Engineer: The surface this nanobody covers is a largely hydrophobic stretch of strands and adjoining loops on a bacterial PD-(D/E)XK nuclease superfamily protein.

Target sequence: MLGLLLNLKDNYQIKSNRESGFGRYDIMIIPRNREKSGIIIEFKKISSNKEEALEKAAAEALEQIERKKYEQELLRIGVKRIIKVAIVFSGKKVKIREA

Starting binder: DVQLVESGGGLVQAGGSLGLSCAASGTFLLVPIMGWYRQAPGKQREMVATSDSGGGIDYADSAKGRFTISRDNAKNTVYLQMNSLKPEDTAVYYCNYLVLGPGIRVADYWGQGTQVTVSS

Backbone model:
Amino acid sequence: MLGLLLNLKDNYQIKSNRESGFGRYDIMIIPRNREKSGIIIEFKKISSNKEEALEKAAAEALEQIERKKYEQELLRIGVKRIIKVAIVFSGKKVKIREA
Amino acid sequence: DVQLVESGGGLVQAGGSLGLSCAASGTFLLVPIMGWYRQAPGKQREMVATSDSGGGIDYADSAKGRFTISRDNAKNTVYLQMNSLKPEDTAVYYCNYLVLGPGIRVADYWGQGTQVTVSS
Repeated sequence: MLGLLLNLKDNYQIKSNRESGFGRYDIMIIPRNREKSGIIIEFKKISSNKEEALEKAAAEALEQIERKKYEQELLRIGVKRIIKVAIVFSGKKVKIREA
Repeated sequence: DVQLVESGGGLVQAGGSLGLSCAASGTFLLVPIMGWYRQAPGKQREMVATSDSGGGIDYADSAKGRFTISRDNAKNTVYLQMNSLKPEDTAVYYCNYLVLGPGIRVADYWGQGTQVTVSS
């Protein structure tokens, strides 16, 4: 674990953010070389296993990334490309959607 | 755990071409960034090319116009096509994946490297 963290420290800074009240969890992966991509990940947990609910939750997670303006924070420090990822859990199922 | 295996290295004459591949095995949720790095004798490891999952690509100046990175997300495999090779491209080439794994862990993984030797 420590060795993996040290490698990331050399190339990337990782910030996590937990919002109160909704059980949401966000990760920003910030490249030290601003020419590389930054990555914003929003996690959601839902109770339904239906594919439509998973897809809807993934779309909502991507919209939350936009509303929270995490992209603007990264752009302001010079990161030029940003990958946005929604990850939705429902029991054993996982839905991943990129923008 | 994630393991990376490079292949495709070898000896090639200047002006020639060589294709590298790197396949990942193990358990992970997403591989946001795949890349190729190289280290020549007596030098520090340097970036050659990176490919992100959103389609973004970066090349080192020494690779632009000659090397092409591509990735196959379904196979978790990254490729490096190297054309117009020069003796100064001689190095051990390493693949590197930035991985999001189970338990929402972010970690780098490195392959063991594959030797590329370009003779004049």

Analyst: Numbering runs sequentially along each chain, with no antibody scheme. Every structure and binding outcome here is computed from modelled complexes rather than measured. Each trial is compared with the baseline, the best design so far.

Engineer: The binder's L29, in CDR1, grazes the target's F89 and I96. Is the L29F version a better binder than the baseline?

Analyst: No, they are predicted to be on par, so leucine stays. The ring lies against the target's I87, F89, V94 and I96, but this extra hydrophobic contact brings no evident benefit.

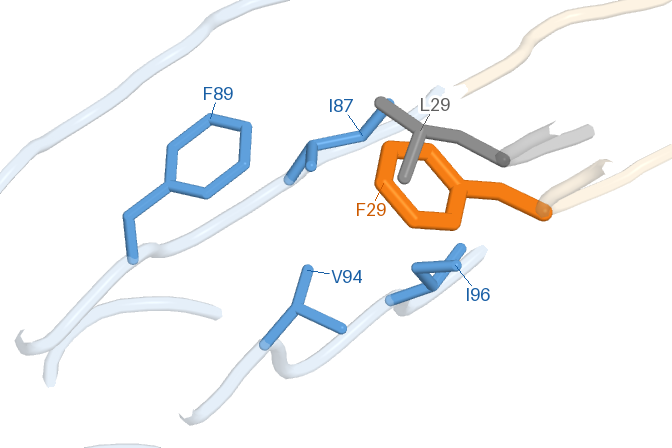
L29F is shown with the old side chain gray, the new one orange, and target residues I87, F89, V94 and I96 blue. Dashes in these pictures mark polar contacts in a single prediction; a bond that most other predictions lack is treated as absent in the text.

Engineer: I33 in CDR1 rests against the target's Y12 and I39. Does I33Y give the target a stronger partner?

Analyst: No, an equivalent one is predicted, and the baseline stands. Tyrosine keeps both contacts, reaches the target's K36 and hydrogen-bonds to its S37 backbone. The binder's D58 also ends up near the target's E35, and repulsion between these acids may offset any gain.

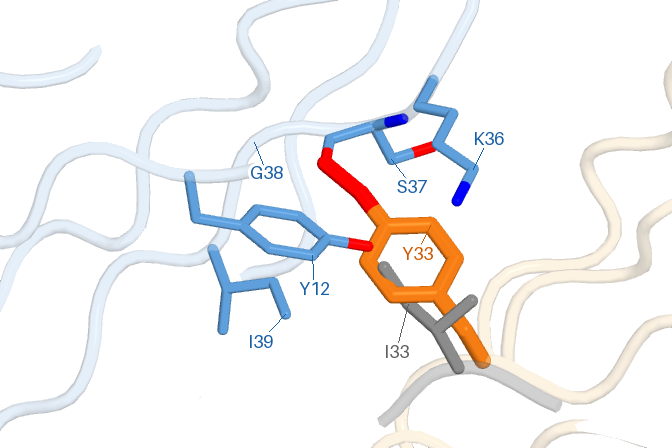
I33Y is shown with target residues Y12, K36, S37 and I39.

Engineer: If we make I33R, replacing that same neighbor of the target's Y12 and I39, do we lose affinity?

Analyst: Yes, predicted affinity falls sharply, so isoleucine stays. The variant has no reliable pose. Since tyrosine is tolerated on this baseline, the likely trouble is placing a charge against a nonpolar patch.

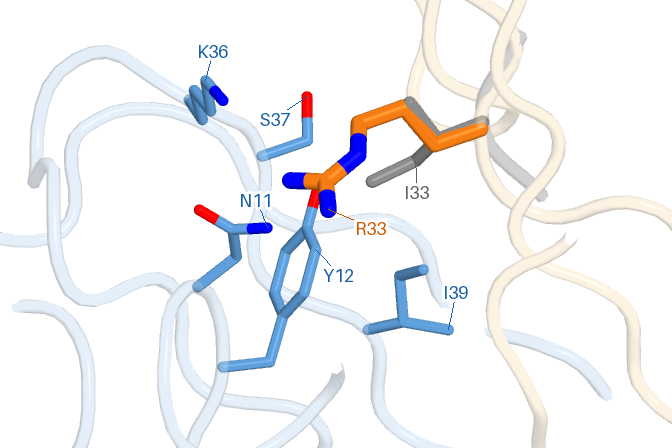
I33R is laid onto the earlier design's pose, beside target residues Y12, K36, S37 and I39.

Engineer: R105 in CDR3 leans on the target's L4. True or false: the R105H variant binds less tightly than the baseline.

Analyst: False; predicted binding is roughly equal, and arginine remains. Histidine makes no lasting contact with the target, which suggests the original contact contributes little.

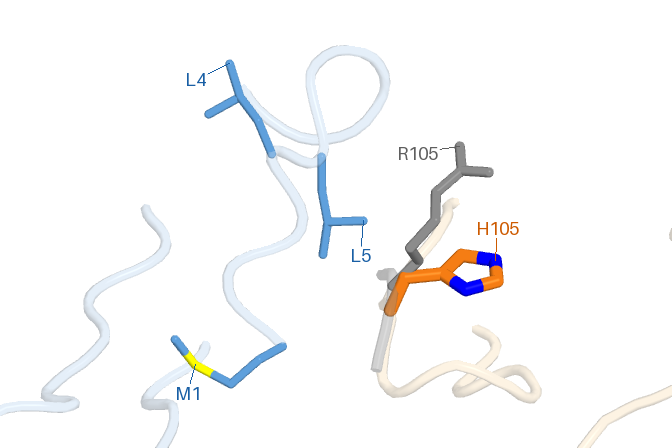
R105H is shown with target residues M1, L4 and L5.

Engineer: G54 in CDR2 only brushes the target's I83 and E98. Does G54R make a better binder?

Analyst: Yes, it is predicted to be better, and it becomes the baseline. Arginine lies along the target's I83, E98 and A99, probably covering surface that glycine leaves open. Its positive charge may also suit that glutamate, although no salt bridge is modelled.

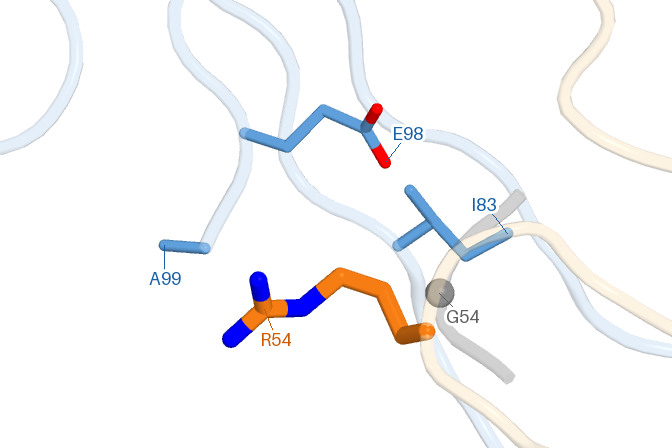
G54R is shown with target residues I83, E98 and A99.

Engineer: L100 in CDR3 sits against the target's I41, on a strand. Does L100M give the target a stronger partner than the G54R baseline?

Analyst: No, a far weaker one is predicted, so leucine stays. The variant cannot be placed with confidence. Methionine is also hydrophobic and similar in size, so leucine's branched, less flexible shape may be what matters.

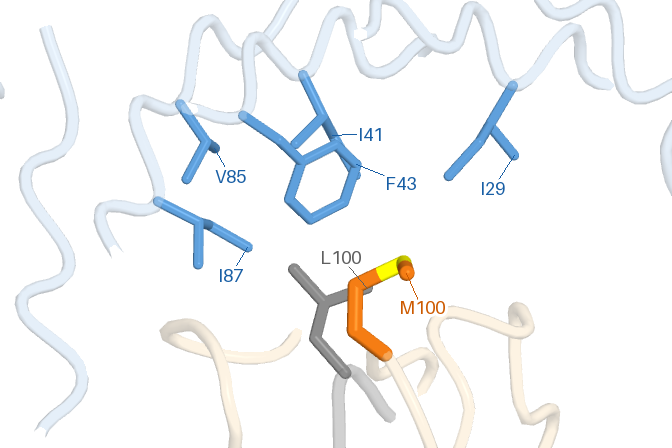
L100M is shown with target residues I29, I41, F43, V85 and I87.

Engineer: If we make L100G, at that same contact with the target's I41, do we lose affinity?

Analyst: Yes, computed affinity drops steeply, and the mutation is discarded. No dependable pose emerges. Glycine removes the side chain and frees the backbone, which could both leave a gap and loosen CDR3.

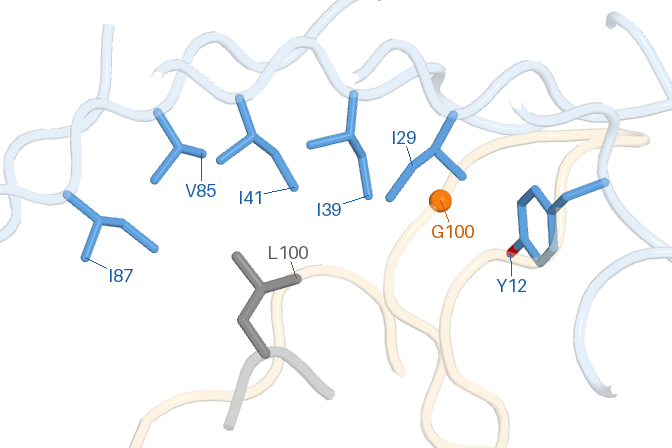
L100G is laid onto the earlier design's pose, among target residues I39, I41, V85 and I87.

Engineer: L98 in CDR3 nestles among the target's L8, Y12 and I39. True or false: the L98K variant binds less tightly.

Analyst: True, it is predicted to bind much less tightly, so leucine remains. Lysine's contacts are unknown because the pose is uncertain. Burying its charge among these residues would probably cost hydration with no acidic partner to compensate.

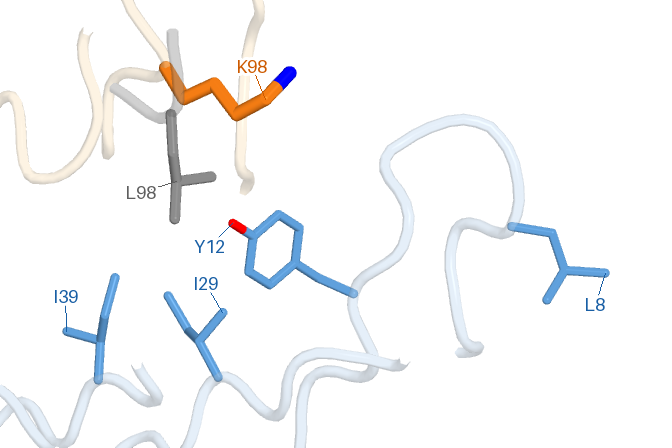
L98K is shown with target residues L8, Y12, I29 and I39.

Engineer: T50 in CDR2 touches the target's K36. Is the T50P version a better binder?

Analyst: No, it is predicted to be poorer, and threonine stays. Proline holds no steady contact, and the salt bridge between the binder's D58 and the target's R81 disappears. Proline restricts the backbone and lacks an amide hydrogen, so it may distort CDR2.

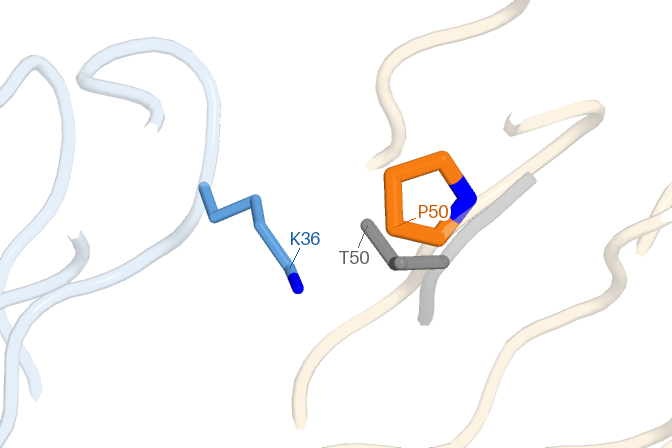
T50P is shown with target residue K36.

Engineer: P32 in CDR1 rests on the target's I39. Does P32I give the target a stronger partner?

Analyst: No, a weaker one is expected, so proline stays. Isoleucine touches the target's I39 and I83, and the binder's L100 and I104 both reach the target's I87. However, the binder's I33, D52 and L100 lose their packing against the target's I39, S37 and I41, respectively. Proline may hold CDR1 in a shape that seats the other loops well.

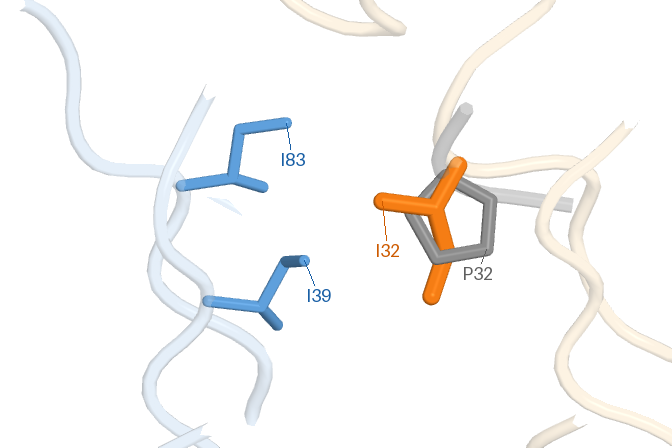
P32I is shown with target residues I39 and I83.

Engineer: I57 in CDR2 just skims the target's R81. If we make I57R, do we lose affinity?

Analyst: No, predicted affinity is kept, and the baseline is unchanged. The new arginine finds no stable partner, while the binder's L98 picks up the target's I29. Position 57 seems peripheral enough for a charge to stay in water.

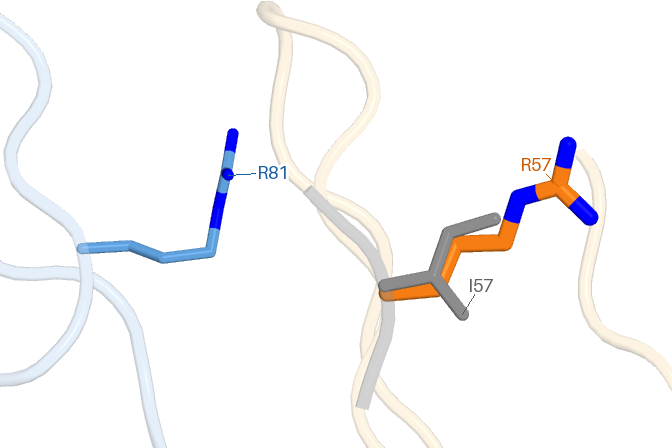
I57R is shown with target residue R81.

Engineer: Back to the binder's L100, which contacts the target's I41. True or false: the L100S variant binds less tightly.

Analyst: True, modelled binding is far weaker, and leucine stays. There is no trustworthy pose. Small, polar serine probably cannot cover this hydrophobic surface, and together with methionine and glycine it suggests a need for both bulk and a particular shape.

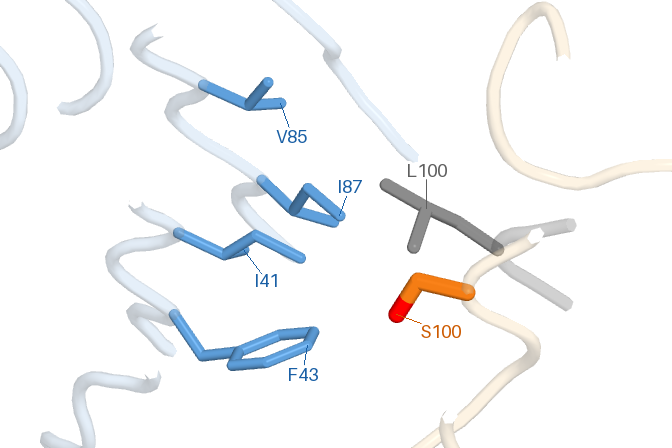
L100S is shown with target residues I41, F43, V85 and I87.

Engineer: L30 in CDR1 lies against the target's V85 and E98. Does L30W make a better binder?

Analyst: No, the two are predicted to be on par, so the baseline holds. Tryptophan spreads over the target's I39, I41, I83, V85, I96 and E98, hydrogen-bonding to that glutamate. Meanwhile the binder's R54 loses the target's A99, and the binder's L100 loses the target's I41. The large ring may gain its contacts at its neighbors' expense.

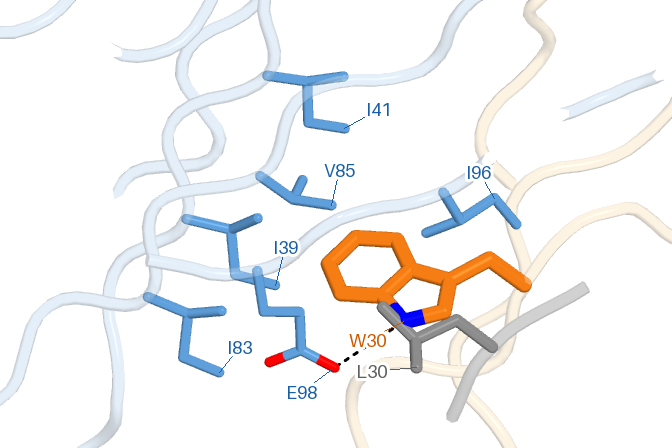
L30W is shown with target residues I39, I41, I83, V85, I96 and E98.

Engineer: Does P32R, at the binder's contact with the target's I39, give the target a stronger partner?

Analyst: No, a much weaker one is predicted, and proline remains. No convincing pose is available. Like isoleucine, arginine gives up proline's backbone constraint, and its charge beside hydrophobic residues may explain the larger loss.

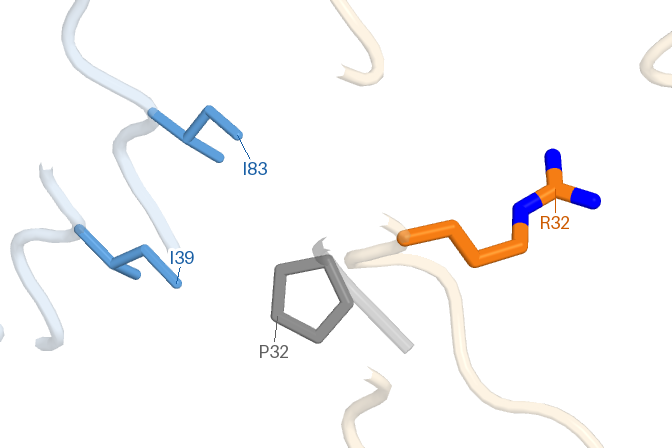
P32R is shown with target residues I39 and I83.

Engineer: If we make L30H, where the binder's leucine meets the target's V85 and E98, do we lose affinity?

Analyst: No, we gain predicted affinity, and L30H/G54R becomes the baseline. Histidine stays against the target's V85 and hydrogen-bonds to its E98. The binder's L98 gains the target's I29, and the binder's L100 gains the target's V85 and I87, though the binder's V106 leaves the target's L8. Tryptophan bonds to the same glutamate, so histidine's advantage may be doing so without crowding CDR3.

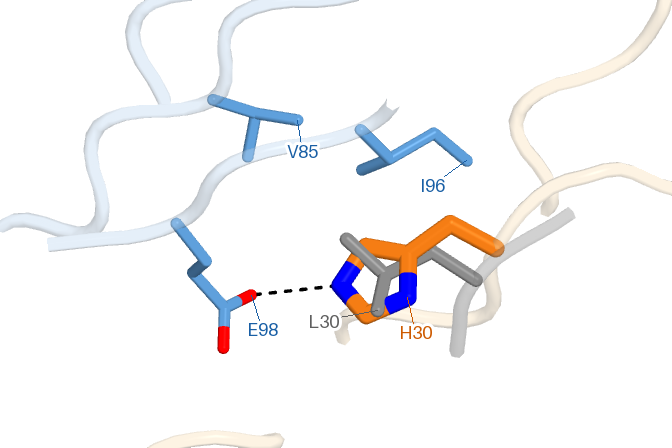
L30H is shown with target residues V85, I96 and E98.

Engineer: On this baseline, the binder's I33 still touches the target's Y12 and I39. True or false: adding I33Y makes it bind less tightly.

Analyst: True, it is predicted to bind less tightly, so isoleucine stays. Tyrosine contacts the target's K36, S37 and I39 and again bonds to the S37 backbone, but now misses Y12. The binder's H30 and V106 gain the target's I96 and L8, respectively, while the binder's L29, D52 and L100 lose packing against the target's I87, S37 and V85. The mutation is neutral in the starting design, so the fit with L30H/G54R may leave less room for the ring.

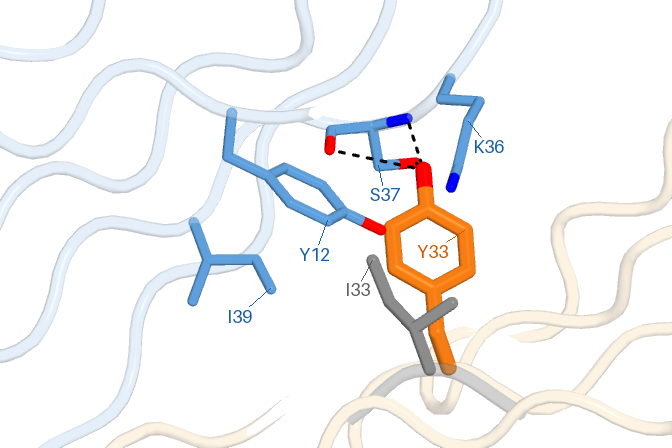
I33Y is shown with target residues Y12, K36, S37 and I39.

Engineer: I104 in CDR3 sits against the target's Y25 and F43. Is the I104M version a better binder?

Analyst: No, they are on par in the predictions, and isoleucine remains. Methionine keeps the target's F43 and trades Y25 for F89, while the binder's L29 loses the target's I87. One aromatic neighbor apparently substitutes for another.

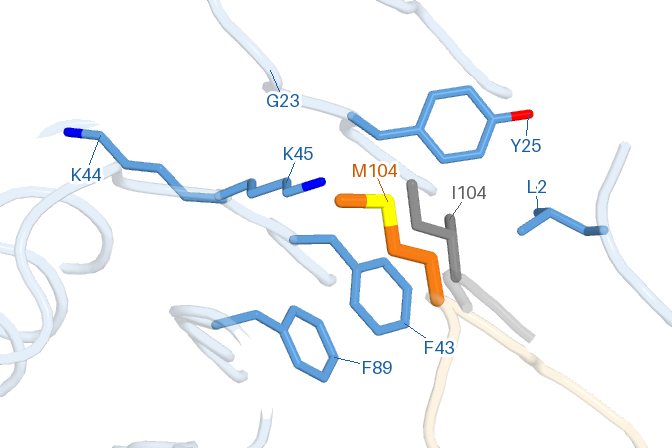
I104M is shown with target residues Y25, F43 and F89.

Engineer: The binder's R105 now only grazes the target's F43. Does R105K give the target a stronger partner?

Analyst: No, an equivalent one is expected, so arginine stays. Lysine keeps the positive charge and the same glancing contact, which probably explains the tie.

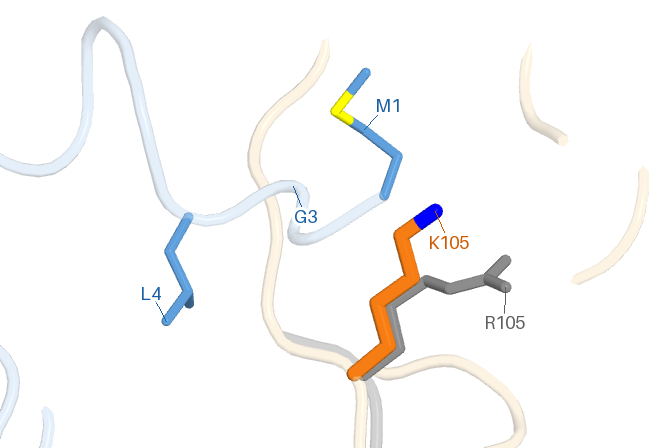
R105K is shown with target residues M1, G3 and L4.

Engineer: If we make R105S, at that same light contact with the target's F43, do we lose affinity?

Analyst: No, computed affinity is kept, and the baseline stands. Serine touches the target's L5, while the binder's L29 loses the target's I87. With histidine, lysine and serine all tolerated, neither length nor charge seems important here.

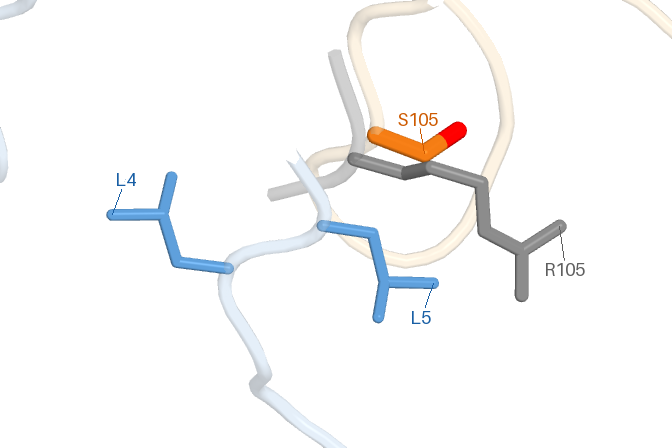
R105S is shown with target residues L4 and L5.

Engineer: Which design is best overall?

Analyst: L30H/G54R, which is predicted to bind far better than the starting design. Confidence in its modelled interface is moderate.

Final binder: DVQLVESGGGLVQAGGSLGLSCAASGTFLHVPIMGWYRQAPGKQREMVATSDSRGGIDYADSAKGRFTISRDNAKNTVYLQMNSLKPEDTAVYYCNYLVLGPGIRVADYWGQGTQVTVSS

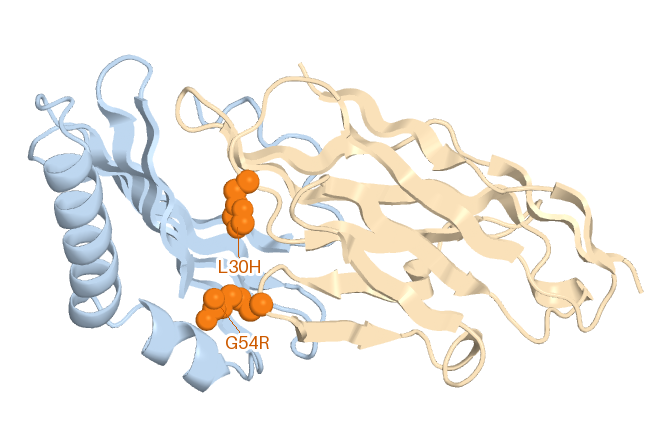
The whole final complex is shown with the target pale blue, the binder pale orange, and the L30H and G54R side chains as orange spheres.

Engineer: What does this target want from a binder?

Analyst: The predictions favor well-fitted nonpolar side chains over the target's strands: leucine at binder positions 98 and 100, proline at 32 and isoleucine at 33. Near the target's E98, they favor a compact hydrogen-bonding histidine at 30 and a long arginine at 54. The binder's D52 and D58 form modelled salt bridges with the target's R81, though no trial tests them directly.

They disfavor positive charge at binder positions 32, 33 and 98, smaller or more flexible replacements at 100, isoleucine at 32, proline at 50, and tyrosine at 33 once L30H/G54R is present. Positions 29, 57, 104 and 105 tolerate the mutations tried without gaining from them. Extra contact alone is not enough: the predictions favor additions that leave the central hydrophobic packing in place.